Mutating a minibinder against a TfoX/Sxy family protein

The target is a TfoX/Sxy family protein from a Thermoleophilia bacterium.

Target sequence: MSPGTGAPEGMRNIGPTTAKWLTEVGIDSPERLRRVGAAEAYRMIKAWRPWDVTLILLWALEGAINDIDWIDVSPERRLELRREVDEVEPD

Starting binder sequence: SDEEIARVMLEGMGEDIKKLYPKLSPEKQKELEELVEKYKEKLSKVKSEAEFFRVIREFGREFHEIIKDLL

Computed backbone of the complex, before any changes:
């Protein structure tokens, strides 16, 4: 378990459900999330829960890493992230 | 292009709505339906790209309040 109050639930944009999902895939601290990145964290959670994940999850992860509200993730960045998560699927 | 960005954002919002709508209580479903209609009307009146993205951001904030317990 990551130390202290830095648990994923304490991060901007991250509610209890998302924090649980991050922990389930081994991303149990803000430092871990920053290392993994939004696109990969999204893919890891989606692999586990393909029916439950939303694009808001992707924006929330990006915002959490950059300490901005998910609503403020730029349209251009959202397109980049969407392309990254759609193009990495293995054949 | 800005048109592609706008289209992708709208498509993504629609995808999220389809996934989340069945998981909402009837009261929240009604709120979401009303919100979608409100923002379709607002979007039909936008005259600039800046206004479009401002309207979309406001929709996102209200949408989040409806669905946040699912997150």
């Amino acid at each position: 378990m990551s130390p202290g109050t830095g648990a994923p639930e304490g991060m901007r944009n991250i509610g209890p459900t998302t924090a649980k999902w991050l922990t389930e895939v081994g991303i149990d601290s803000p430092e871990r999330l920053r290392r993994v990145g939004a696109a990969e964290a999204y893919r890891m959670i989606k692999a586990w829960r393909p029916w439950d994940v939303t694009l808001i999850l992707l924006w929330a992860l990006e915002g959490a890493i950059n300490d901005i509200d998910w609503i403020d993730v730029s349209p251009e960045r959202r397109l980049e992230l969407r392309r990254e998560v759609d193009e990495v699927e293995p054949d | 292009s800005d048109e592609e960005i706008a289209r992708v954002m709208l498509e993504g919002m629609g995808e999220d709505i389809k996934k989340l709508y069945p998981k909402l209580s009837p009261e929240k479903q009604k709120e979401l339906e009303e919100l979608v209609e409100k923002y379709k009307e607002k979007l039909s009146k936008v005259k600039s790209e800046a206004e479009f993205f401002r309207v979309i951001r406001e929709f996102g904030r209200e949408f989040h309040e409806i669905i946040k317990d699912l997150l």

Nothing here comes from an experiment: the structures and the effects on binding are all computational predictions.

Is M9I with E15P a variant I'd regret ordering? Probably; predicted binding gets far worse. In the binder's first helix, M9 rests against target P75 and R78, while E15 only grazes target L55 and R82. The variant cannot be placed reliably on the target. Proline disrupts helices and isoleucine branches close to the backbone, so either mutation could be responsible. The starting design remains the baseline.

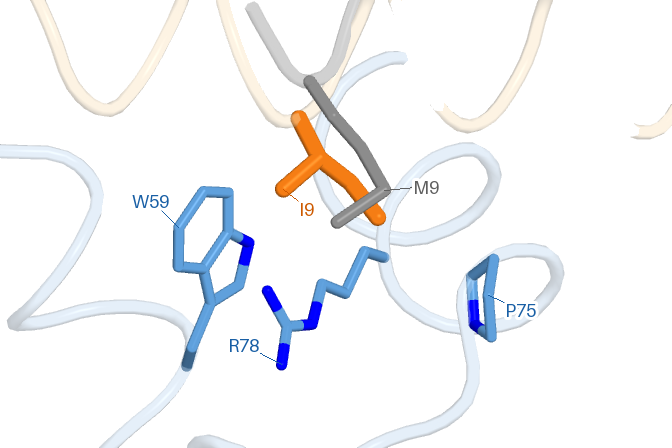
M9I is shown near target W59, P75 and R78, with the old side chain gray, the new one orange and the target's residues blue. In every panel, a dashed line is a polar contact in that particular model; only those that persist from model to model count as bonds in the text.

Does D16E do anything to binding at all? Yes, it is predicted to weaken it greatly. Binder D16, in the first helix, lies against target T54 and L55 and hydrogen bonds to the backbone of target L55 and I56. With glutamate, no dependable complex emerges. The charge is unchanged, which suggests that the extra carbon carries the carboxylate beyond the spot where those bonds can form.

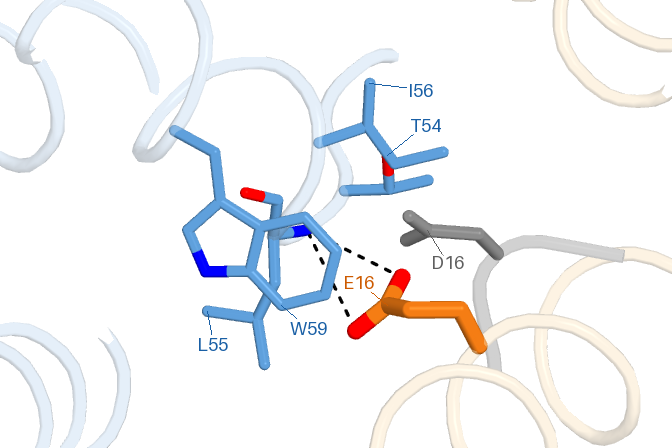
D16E is shown with target T54, L55, I56 and W59.

Can you tell me whether D16L improves or worsens binding? It worsens predicted binding sharply, and the binder's placement becomes uncertain. Leucine resembles aspartate in shape, but its side chain cannot hydrogen bond to the backbone of target L55 and I56. Taken with D16E, this suggests that the site needs both a short reach and a polar tip. D16 stays.

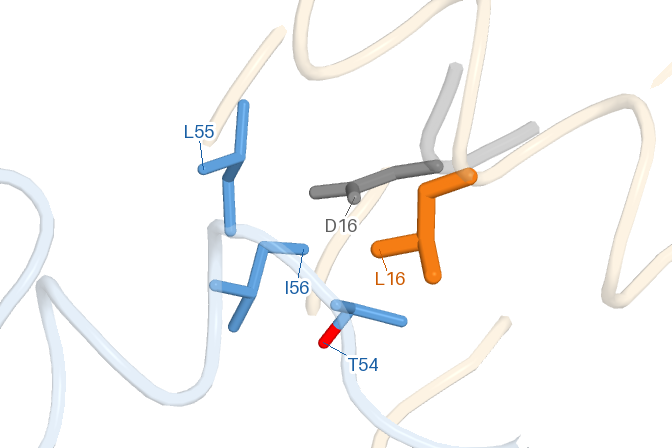
D16L is laid onto the earlier design's pose beside target T54, L55 and I56.

Would ordering L20H give me a better binder than I have now? No, it is expected to give a much worse one. Binder L20 sits one helical turn beyond D16 and leans on target T54. Histidine is flatter and more polar, and may cover the threonine's methyl group poorly, though the variant's modelled position is too doubtful to confirm that. L20 is kept.

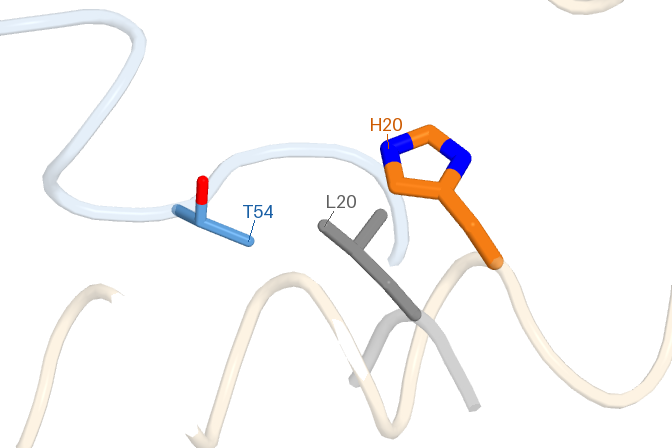
L20H is shown next to target T54.

Would I regret ordering M9G, as far as binding goes? Probably; computed binding falls a long way. Glycine removes the side chain that meets target P75 and R78, and the binder no longer has a trustworthy placement. The cost may come from the lost packing, from a more flexible first helix, or from both. The baseline keeps M9.

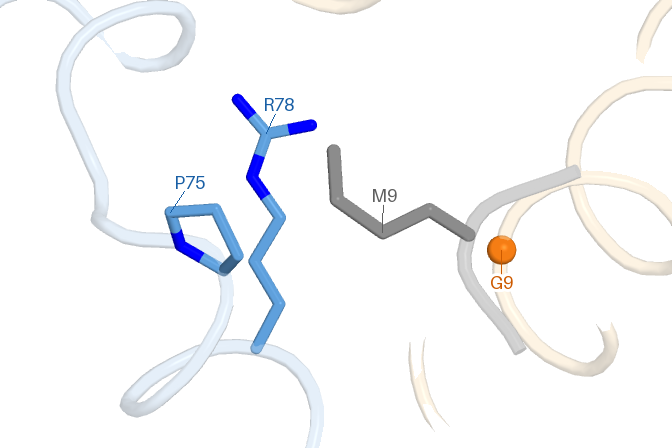
M9G is shown beside target P75 and R78.

Does I5Q with K23V do anything to binding? Yes, the pair weakens predicted binding severely. These binder residues lie toward opposite ends of the first helix, with I5 against target P75 and K23 in a salt bridge with target D52. Glutamine makes the first position polar, and valine strips the charge from the second. No reliable complex results, and the two effects cannot be separated. Neither mutation is kept.

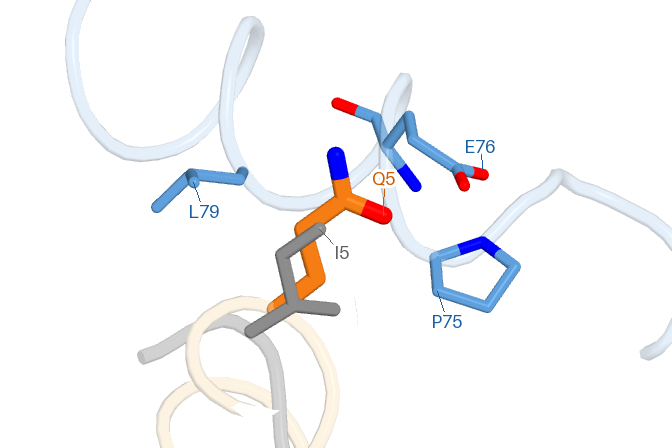
I5Q is laid onto the earlier design's pose near target P75, E76 and L79.

Does R57P improve or worsen binding to the target? It worsens predicted binding, though less drastically than the preceding variants. Binder R57, in the third helix, lies against target I71, and with proline the binder's position is unresolved. Proline lacks both arginine's long side chain and the backbone hydrogen that a helix needs, either of which could explain the loss. R57 stays.

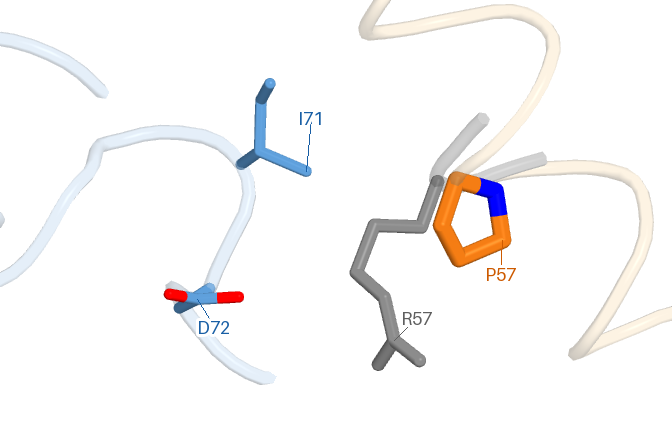
R57P is shown with target I71 and D72.

Would ordering G60E give me a better binder? Yes, a far better one in the prediction. Binder G60, in the third helix, only brushes target W70 and I71. Glutamate settles against both and forms a salt bridge with target R78, although binder M9 loses its contact with that arginine. Glutamate plausibly suits this mixed patch because its carbon stem fills a gap beside nonpolar residues while its tip meets a positive charge. G60E joins the baseline.

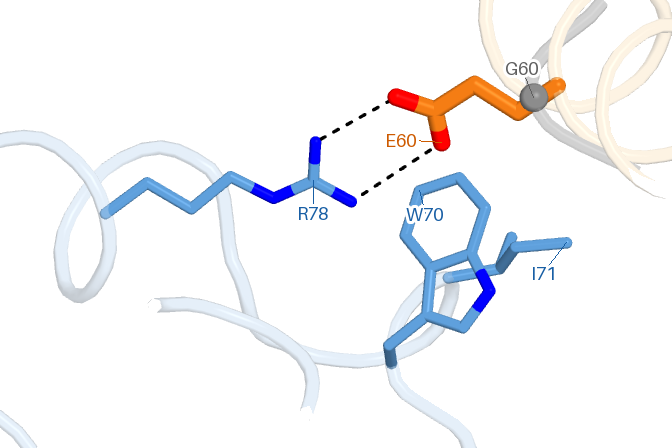
G60E is shown among target W70, I71 and R78.

Is F53L with L71F something I'd regret ordering? Probably; modelled binding is far worse. Binder F53, in the third helix, rests on target P75, whereas leucine finds no lasting contact, and binder M9 also leaves that proline. At the binder's tail, F71 keeps the backbone hydrogen bonds that L71 makes to target T17 and T18 and adds packing on target I56. Uncovering the proline may be costly, but this pair cannot show which mutation does the damage. Both are dropped.

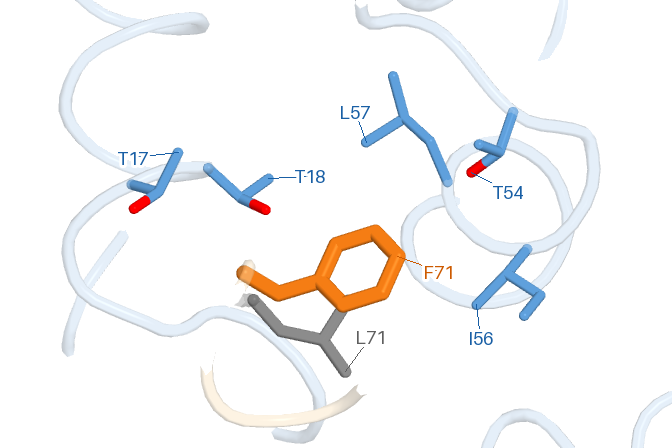
L71F is shown with target T17, T18, T54, I56 and L57.

Does K23Y affect binding at all? Yes, it is computed to weaken it greatly. The salt bridge from binder K23 to target D52 gives way to a glancing touch from tyrosine. A neutral ring cannot complement the acidic loop residue as lysine does, so the lost charge pairing is the likely cause. K23 stays.

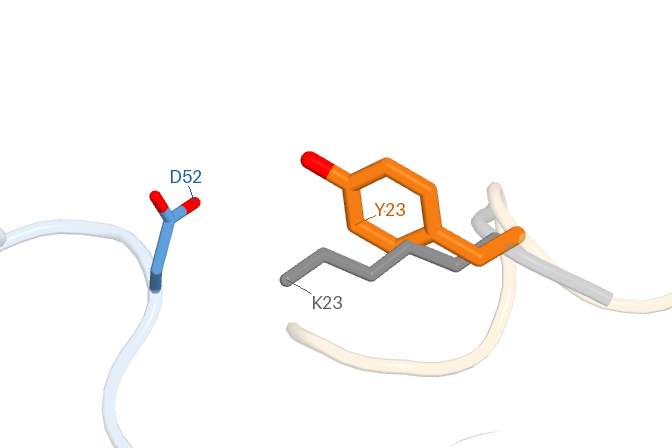
K23Y is shown beside target D52.

Can you tell me whether L71S improves or worsens binding? It worsens predicted binding by a wide margin. The binder's last residue loses its backbone hydrogen bonds to target T17 and T18 and merely skims target P16 and T17. Elsewhere, binder K19 shifts from target T54 to W51, and binder H64 loses a hydrogen bond to target W70. Serine has the same backbone atoms, so leucine's side chain may be helping to seat the tail. L71 is retained.

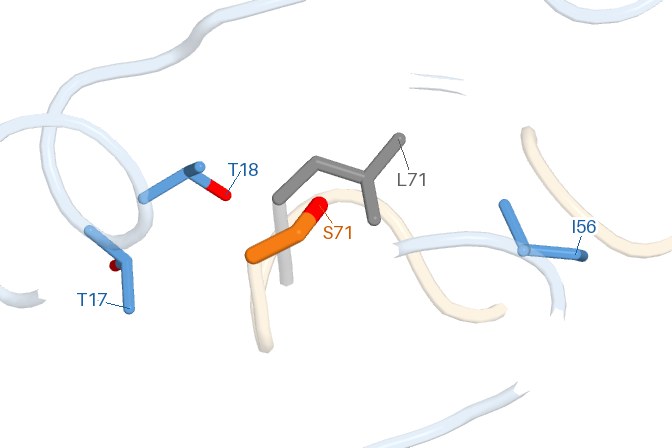
L71S is shown near target T17, T18 and I56.

Would L71I give me a better binder than the baseline? No, a worse one is predicted, though the drop is smaller than with serine. Isoleucine also loses the backbone bonds, making only faint contact with target T17, T18, T54 and I56, and binder K19 again leaves target T54. Since the two side chains are nonpolar isomers, shape appears to matter at this position. The baseline is unchanged.

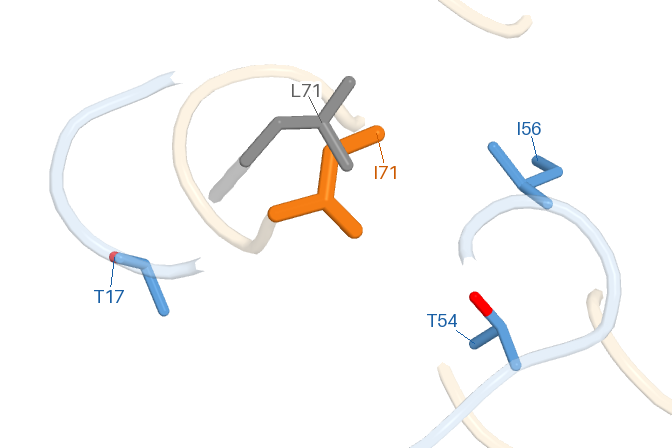
L71I is shown with target T17, T54 and I56.

Is M9Q a mutation I'd regret ordering? Not really; predicted binding is about the same. In the current baseline, binder M9 rests on target P75, while glutamine only grazes target P75 and R78. That packing therefore seems dispensable here. Unlike glycine, glutamine keeps a long side chain that suits a helix, which may explain the tolerance, although M9G was tested before G60E was present. With no gain, M9 stays.

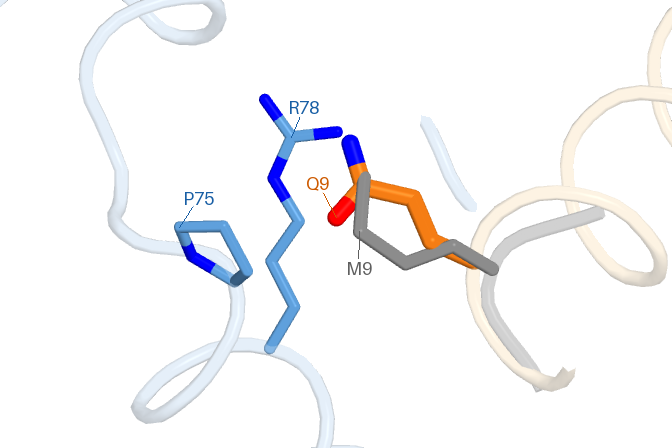
M9Q is shown next to target P75 and R78.

Does G12V do anything to binding? Yes, it weakens modelled binding substantially. Binder G12, in the first helix, sits lightly by target L55 and R82, and valine presses against both. Binder D16 gains contact with target I56, but binder E60 loses contact with target I71. The added bulk may act as a wedge, shifting the binder where glycine allows a close approach. G12 is kept.

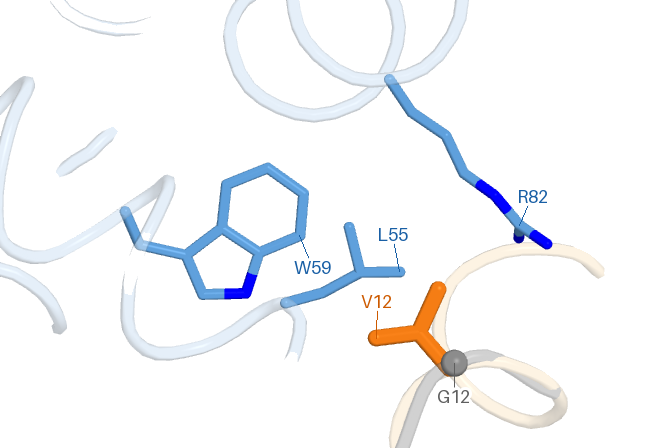
G12V is shown among target L55, W59 and R82.

Does L70P improve binding or worsen it? It is predicted to worsen it greatly. Binder L70, at the end of the third helix, has only slight contact with target T17, yet the proline variant has no dependable placement. With so little direct contact to lose, a likelier cause is a distorted helix end that misdirects neighbouring binder L71. The mutation is discarded.

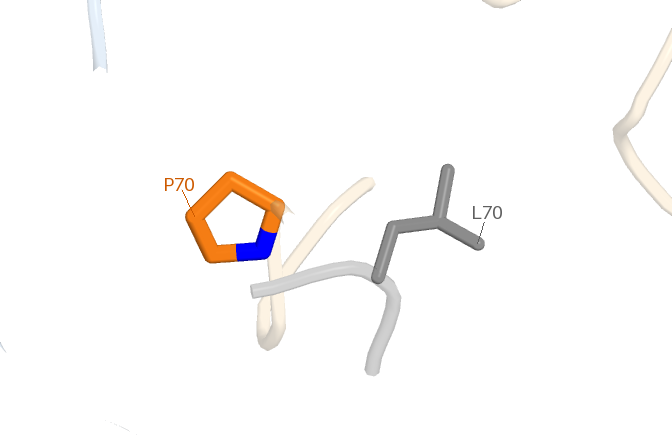
L70P is laid onto the earlier design's pose, with no target residue near enough to be drawn.

Would ordering E4R give me a better binder than I have now? Yes, a better one is expected. Binder E4, early in the first helix, has no persistent partner on the target. Arginine reaches the target's acidic tail, hydrogen bonding to the backbone of E89 and lying against D91 in a salt bridge. These gains apparently outweigh the nearby positive charge of target R83. The baseline now carries E4R and G60E.

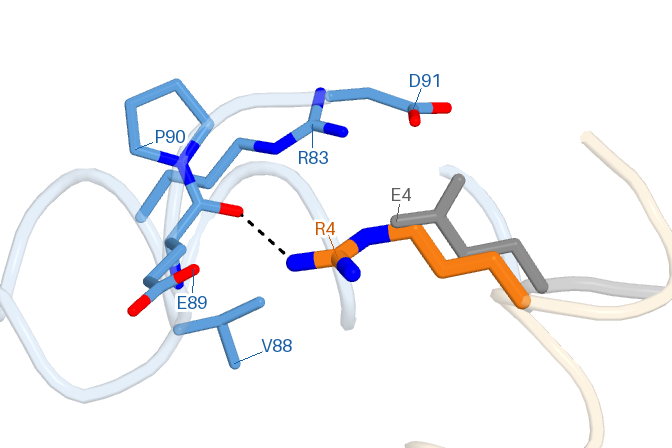
E4R is shown with target R83, V88, E89, P90 and D91.

Would I regret ordering H64S? Not really; computed binding is essentially unchanged. Binder H64, in the third helix, both touches and hydrogen bonds to target W70. Serine keeps the contact without the bond, while binder D16 gains packing on target I56. Either the bond contributes little or the new contact offsets its loss. The baseline keeps H64.

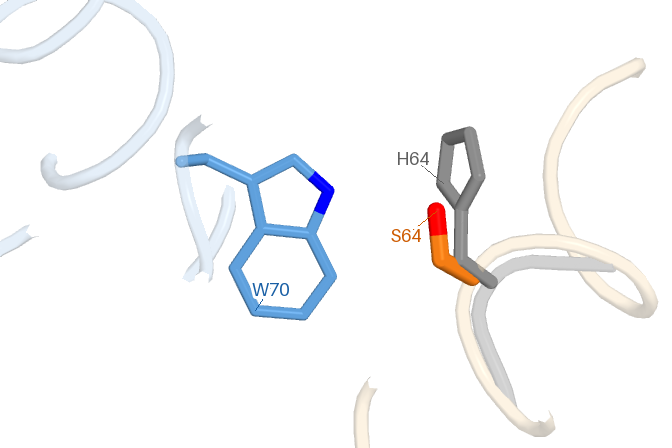
H64S is shown beside target W70.

Does L71F on its own do anything to binding? Yes, it sharply weakens predicted binding. Binder F71 keeps the backbone bonds to target T17 and T18, adds hydrogen bonds to target G15 and T18, and lies against target I56 and L57. However, binder V8, F53 and E60 lose their packing on target V88, P75 and W70, respectively. Fitting the larger ring may pull the rest of the binder out of position. This also suggests that L71F could account for the earlier loss alongside F53L. L71 stays.

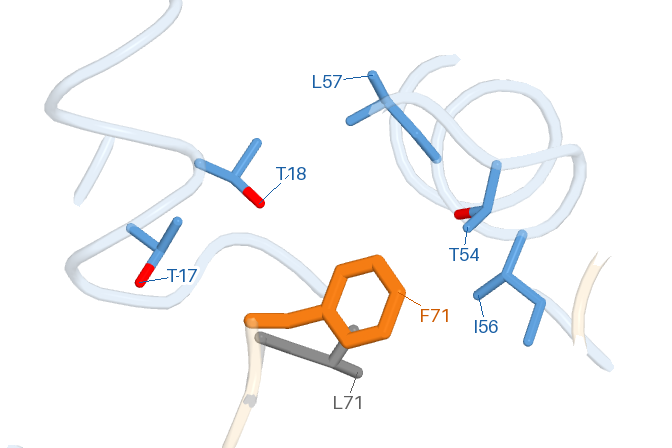
L71F is shown near target T17, T18, T54, I56 and L57.

Can you tell me whether I56M with F63L improves or worsens binding? The pair improves predicted binding. Both mutations lie in the binder's third helix. Binder position 56 has no lasting target contact before or after, and at position 63 leucine only brushes the target's own I56, against which phenylalanine had rested. Elsewhere, binder I5 gains packing on target E76, binder D16 gains it on target I56, and binder L71 adds a backbone hydrogen bond to target T18. The mutated residues' own contacts do not explain the gain; perhaps the helices settle differently. Neither mutation can be credited alone, and both are kept.

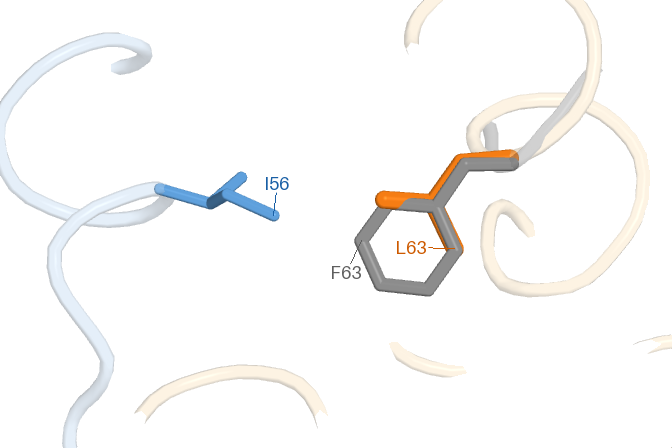
F63L is shown next to target I56.

The best design overall carries E4R, I56M, G60E and F63L. It has a confidently modelled interface and is predicted to bind far better than the start.

Final binder sequence: SDERIARVMLEGMGEDIKKLYPKLSPEKQKELEELVEKYKEKLSKVKSEAEFFRVMREFERELHEIIKDLL

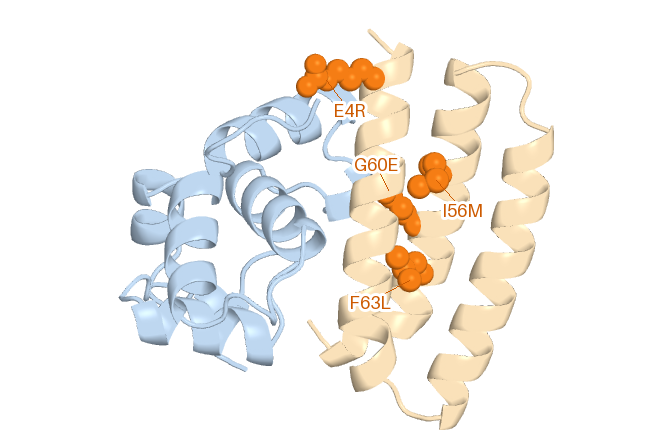
The whole final complex is shown with the target pale blue, the binder pale orange and the side chains that differ from the start as orange spheres.

The predictions favor a binder that answers the target's charges at several separate places: glutamate at binder position 60 for target R78 and the adjoining W70 and I71, arginine at 4 for target D91, and lysine at 23 for target D52. They also favor a short aspartate at binder position 16, bonding to the backbone of target L55 and I56, leucine at 20 against target T54, and leucine at 71, whose backbone meets the target around T17 and T18. Binder I5 and F53 supply nonpolar cover for target P75, though neither is tested alone, and binder M56 and L63 are favored as a pair.

Binder positions 9 and 64 are more forgiving, accepting glutamine and serine, respectively. The predictions argue against proline in the binder's helices, glycine at 9, valine in place of glycine at 12, and even conservative swaps at 16 and 71. Extra bulk that gains local contacts while loosening others is likewise predicted to weaken binding.